# Fitting a minibinder to a PadR domain

This site on the PadR N-terminal domain-containing transcription regulator from Bacillota mixes exposed aromatic rings with lysines, arginines and a protruding polar loop. A binder has to cover the rings without stranding the charged and hydrogen-bonding groups around them. All structures and outcomes here are computed, not measured.

Target: MNCDEIVSGLILEFRRGTLIMVVLAQLNKPMYGYSLIKELEGKGISIEGNTLYPLLRRLESQGLLKSEWETDETKPRKYYIITEDGKLVYKKIKAHWEKFSQSINALMEVE

Starting binder: QLSRRERLEEQIRILRNYRNVPPGPDGLYNWDDLRRGQPPSTSDGTKLDRFEAEEFLEVAERLLAAV

This is the structural model for those sequences.
Amino acid sequence: MNCDEIVSGLILEFRRGTLIMVVLAQLNKPMYGYSLIKELEGKGISIEGNTLYPLLRRLESQGLLKSEWETDETKPRKYYIITEDGKLVYKKIKAHWEKFSQSINALMEVE
Amino acid sequence: QLSRRERLEEQIRILRNYRNVPPGPDGLYNWDDLRRGQPPSTSDGTKLDRFEAEEFLEVAERLLAAV
Repeated sequence: MNCDEIVSGLILEFRRGTLIMVVLAQLNKPMYGYSLIKELEGKGISIEGNTLYPLLRRLESQGLLKSEWETDETKPRKYYIITEDGKLVYKKIKAHWEKFSQSINALMEVE
Repeated sequence: QLSRRERLEEQIRILRNYRNVPPGPDGLYNWDDLRRGQPPSTSDGTKLDRFEAEEFLEVAERLLAAV
């Protein structure tokens, strides 16, 4: 039995539930999708384009993000930013996460 | 110096190459690879997935019509 493989799979399950909150947190300023991948990587969160880009499109379709093409430069870039509705959702999700994480820590009886 | 129309036309021509060039190992298309029509490189830069490339082509045609 490979303990590291088991741990890696469980960490992936854990990350699946928090990714939306992380993405919304970063998009308080306009960001291009690839820059977001690199930013998260630098903060210890590895995410692939095949996961991030569909998530960005979903959040935009829900009204939590908006995007705009920048075409004034030689290379076109699509920037994403949180909407006012997205900020309200993020604030509520963050508050729930804070209470949830406190409960989880207490149940794990950490000292 | 390219006009707005000329810039959009060039961007469209370059991004259409995504159909003829495989993405890099990360599943993304590098602008410079598309511009040159070259095989994927490991260089960093401006990258898009295939859905962003398709969306840009649609959006850019609309922007071009308004110029």

Each trial mutates the best binder so far, called the baseline.

## Helix 1 and the target loop

Trial 1 makes R7I, Q11R, L15F and D26S. Binder Q11 hydrogen-bonds to the target backbone at T71, E73 and T74, and R7 lies against target D72. L15 and D26 only graze the target. The variant is modelled as a much weaker binder, with no reliable placement. Losing the glutamine's bonds may contribute, but no mutation is isolated.

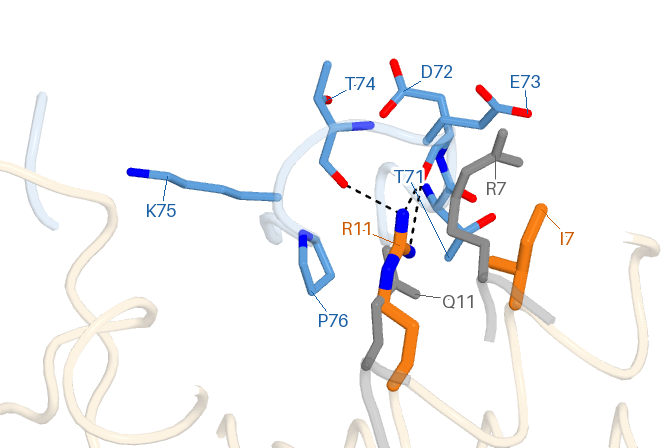
Q11R and R7I beside target T71 to P76, with old side chains gray, new ones orange and target residues blue. Throughout, dashed lines are the polar contacts of just the one model drawn; the text follows the consensus of the predictions, so the two can differ.

## Helix 3 and the target strands

Trial 2 combines T46V, D49N, E55A and F56L. Binder T46 touches target K75 and R77, D49 and E55 pair with target R57 and K78 respectively, and F56 covers target W69, T71 and P76. The predicted verdict is strongly unfavorable. No convincing complex forms, plausibly because salt bridges and aromatic packing go together.

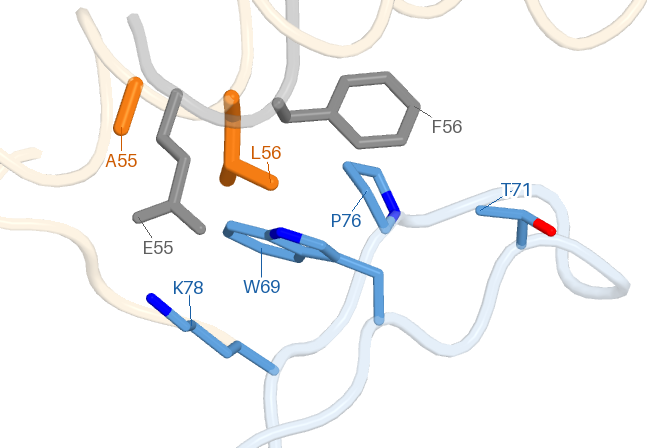
F56L and E55A with target W69, T71, P76 and K78.

Trial 3 tries R4E, F51Y, E55N and F56L, revisiting two partners of target W69. Binder R4 skims target D72, and F51 rests on target R57. According to the model, binding drops sharply. The pose is uncertain, and the changes at 55 and 56 are suspects shared with trial 2.

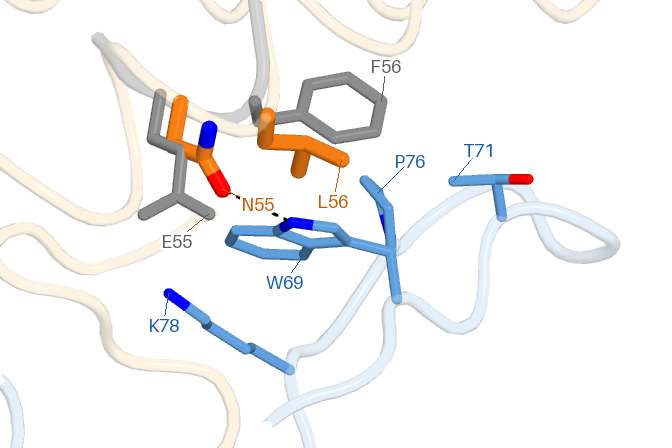
F56L and E55N with target W69, T71, P76 and K78.

## The binder's long loop and outer surface

Trial 4 makes T46V, K47Q and F51A, where the old side chains meet target K75 and R77, Y34, and R57, respectively. In the prediction, this looks like a step backward. Without a dependable pose, the contacts cannot explain why.

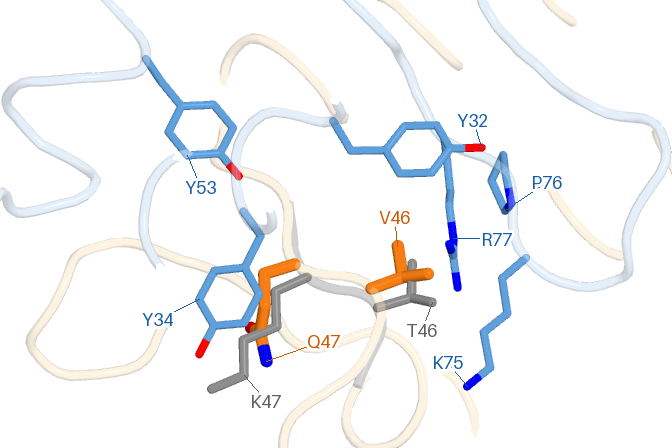
T46V and K47Q near target Y34, K75 and R77.

Trial 5 introduces Q38E, K47Q and L48Y. Binder Q38 has no lasting contact, K47 touches target Y34, and L48 touches target W69. The design becomes a tighter predicted binder and is the new baseline. Q47 keeps its contact, while Y48 spans target W69 and P76 and hydrogen-bonds to the proline's backbone. A ring tipped with a hydroxyl probably suits this partly polar patch, though L48Y is not tested alone.

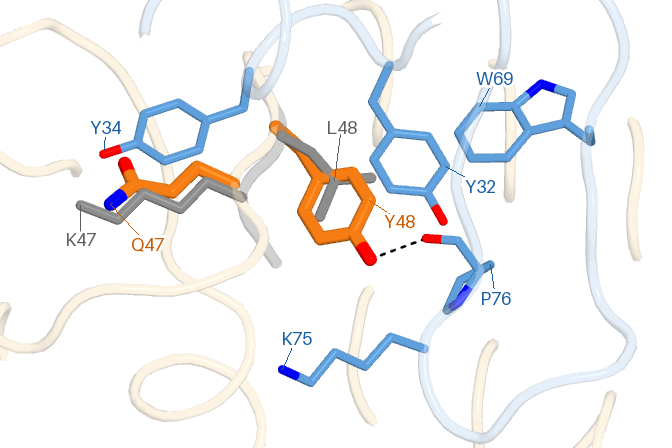
L48Y and K47Q with target Y34, W69 and P76.

Trial 6 applies T46V and F51A. Binder T46 now hydrogen-bonds to target R77, and F51 still rests on target R57. The modelled variant is seemingly stronger, and both mutations carry forward. V46 nestles among target Y34, K75 and R77, perhaps favoring their hydrocarbon portions, while A51 still reaches target R57. All of trial 4's mutations are now present, so their effect apparently depends on Q38E, L48Y or both.

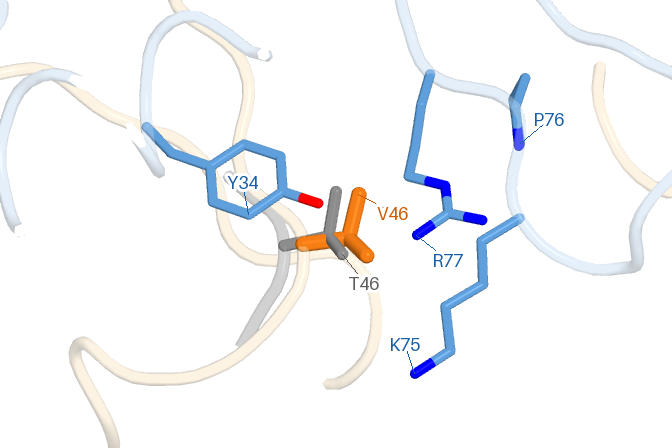
T46V among target Y34, K75, P76 and R77.

Trial 7 makes E9R, P40S, S41T and V67L, all at positions without persistent target contact. The computed verdict is favorable, and this becomes the baseline. The new residues also stay off the target, but binder D26 and S43 gain hydrogen bonds with target N50 and K38, and D32 regains a salt bridge to target K75 lost in trial 5. The benefit is presumably indirect, perhaps through the loop's shape.

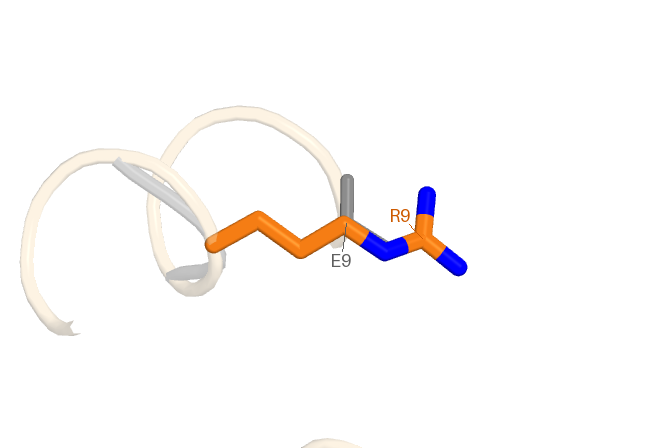
E9R, with no target residue near enough to draw.

## The aromatic patch and the target loop

Trial 8 combines L8S, D26Q, V46Y and E52W. Binder L8 touches target T71, D26 bonds backbone to backbone with target N50, and V46 sits by target Y34. E52 lies among target Y53, W69 and K78, hydrogen-bonding to Y80. The model has binding falling steeply. S8 and Y46 disengage, and W52 shifts toward target P76 and R77 without the Y80 bond, suggesting that the larger rings fit poorly.

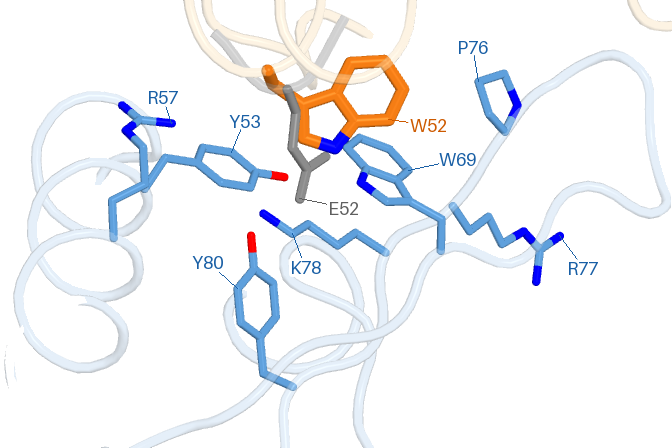
E52W with target Y53, W69, P76, R77 and Y80.

Trial 9 makes Q11K, Y48F, E52F and E55L. The old residues hydrogen-bond to the target's loop backbone, Y80 and W69, and E55 also pairs with target K78. The prediction looks like a large step backward. No trustworthy pose emerges, and the likely lesson is that hydrophobic bulk cannot replace those directional bonds.

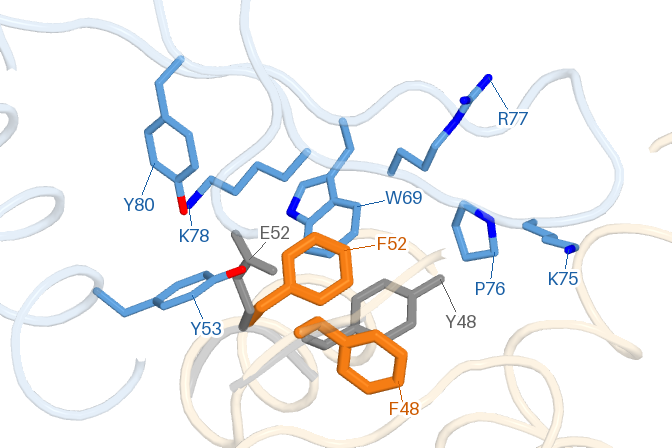
E52F and Y48F, laid onto the baseline's pose, near target Y53, W69, P76 and Y80.

Trial 10 introduces Q11N, S43L, A51G and E52P. The old residues engage the target's loop, K38, R57 and Y80, respectively. The design becomes a far weaker predicted binder, with no settled placement. Asparagine may fall short of the loop, and adjacent glycine and proline could destabilize helix 3.

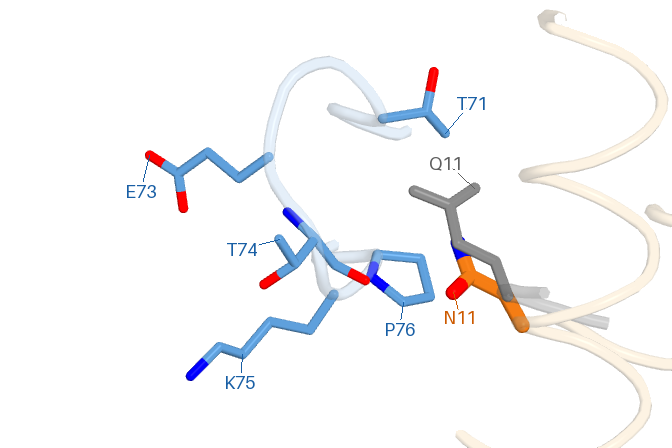
Q11N beside target T71, E73, T74 and P76.

Trial 11 tries Q11L, G45A and Y48F. Binder Q11 and Y48 both bond to the target loop's backbone, while G45 brushes target Y34. Modelled in complex, the variant seems much weaker. L11 and F48 still touch target P76, but neither side chain can hydrogen-bond, which suggests that packing alone holds this loop poorly.

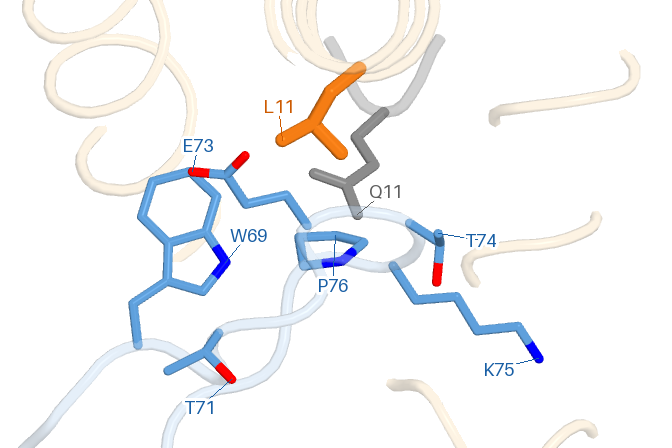
Q11L beside target T71, E73, T74 and P76.

## Around the target's basic side chains

Trial 12 makes V46D and Y48V. Binder V46 contacts target Y34, K75 and R77, and Y48 bridges target W69 and P76. The predicted verdict is heavily unfavorable. D46 forms salt bridges with target K75 and R77, but V48 loses steady contact. Exposed charge pairs probably cannot repay the lost packing and backbone bond.

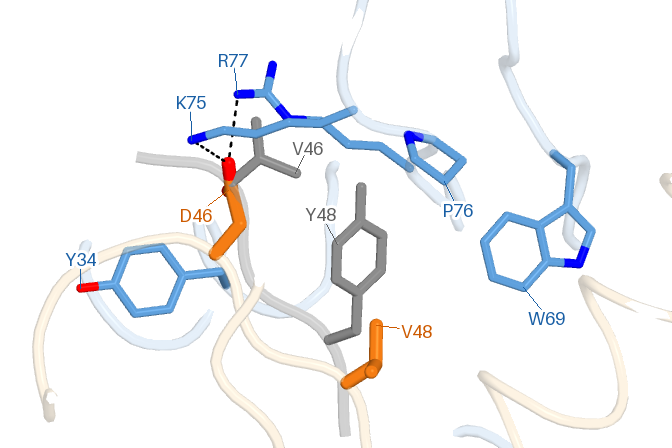
V46D and Y48V with target Y34, W69, K75, P76 and R77.

Trial 13 combines L15Y, D26T and W31D. Binder L15 grazes target P76, D26 bonds to target N50, and W31 covers target T74 to P76. Computed binding decreases greatly. Y15 and D31 both find polar contacts with target K75, and T26 bonds to the target backbone at G49 and N50. Losing the broad indole surface may outweigh these gains.

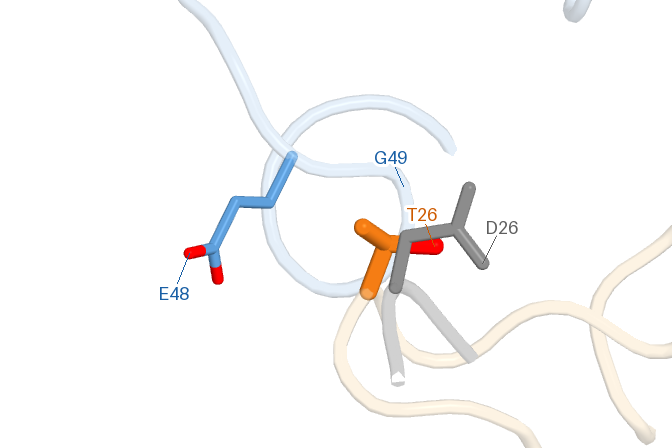
D26T near target E48 and G49.

## The contact faces of helices 3 and 1

Trial 14 makes D49I and E52H. Both acids touch target Y53, with D49 paired to target R57 and E52 bonded to target Y80. The modelled mutant looks like a major setback. H52 keeps the glutamate's contacts, while I49 keeps its packing but loses the salt bridge. Removing negative charge beside target R57 and K78 is a plausible cause.

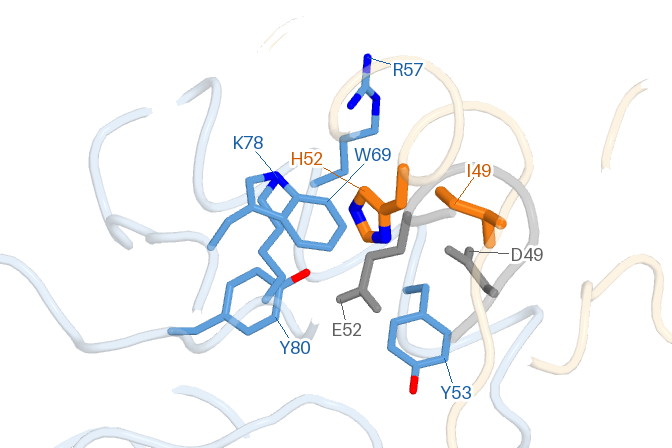
E52H and D49I with target Y53, R57, K78 and Y80.

Trial 15 introduces R7I and E55D. Binder R7 bonds to the backbone of target T71 and touches D72 and E73 beside it, while E55 engages target W69 and K78. Predicted binding is about the same, so the baseline stays. I7 makes only glancing contact, and D55 retains both the hydrogen bond and the salt bridge. Unless the effects cancel, the arginine is dispensable and either acid serves.

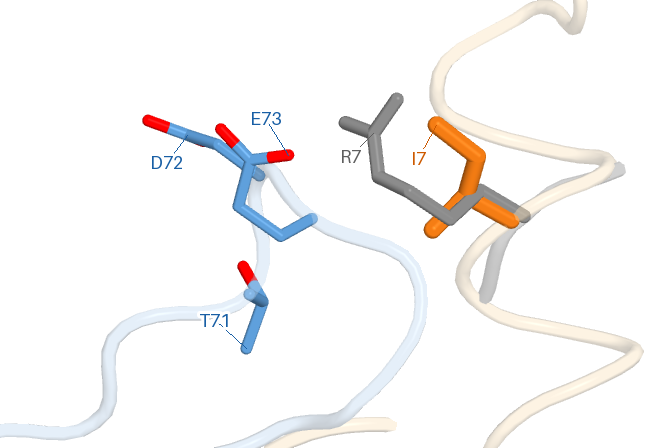
R7I beside target T71, D72 and E73.

Trial 16 makes E55M and F56Y. Binder E55 bonds to target W69 and K78, and F56 lies on target W69 and P76. The variant is modelled as far weaker. Y56 adds contact with target R77 and a bond to the K78 backbone, but M55 merely leans on target W69. The missing carboxylate is the likely cost, consistent with the alanine, asparagine and leucine variants, though each comes with other mutations.

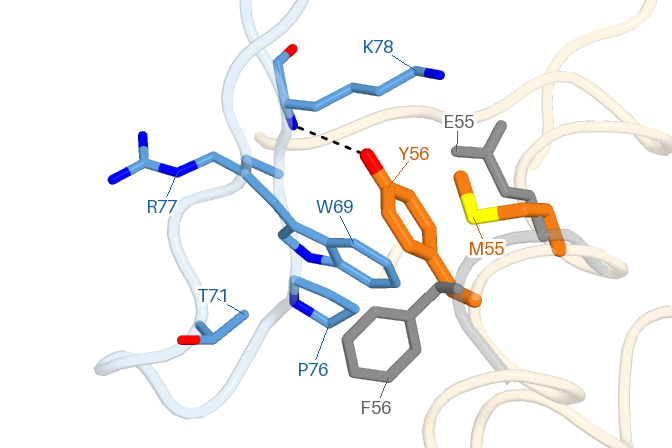
F56Y and E55M with target W69, P76, R77 and K78.

## The whole interface

The best design comes from trial 7 and is predicted to bind far better than the start. It carries E9R, Q38E, P40S, S41T, T46V, K47Q, L48Y, F51A and V67L.

Final binder: QLSRRERLREQIRILRNYRNVPPGPDGLYNWDDLRRGEPSTTSDGVQYDRAEAEEFLEVAERLLAAL

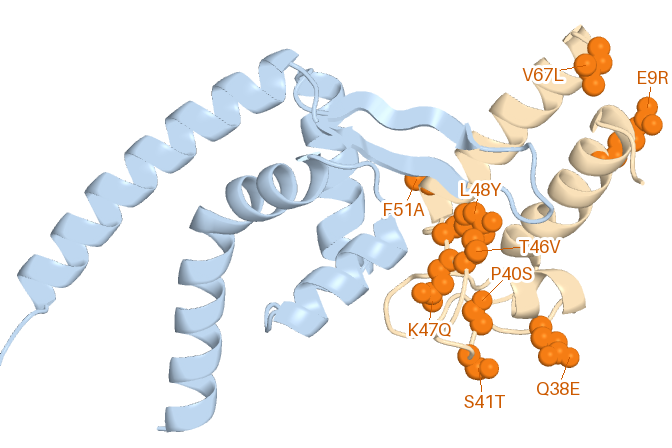
The final complex, with the target pale blue, the binder pale orange and mutated side chains as orange spheres.

Because mutations come in groups, the preferences at each position are inferences. The predictions favor a binder that grips the target loop's backbone through glutamine at 11 and tyrosine at 48, and covers target W69 and P76 with aromatic residues at 31, 48 and 56. They favor acids at 49, 52 and 55, facing target R57, Y80 and K78. With Y48 in place, a compact hydrophobic residue suits 46 and alanine suffices at 51, while position 7 seems permissive.

The predictions argue against replacing Q11, neutralizing those acids, putting bulk or negative charge at 46, placing helix breakers in helix 3, or trading aromatic packing for exposed salt bridges.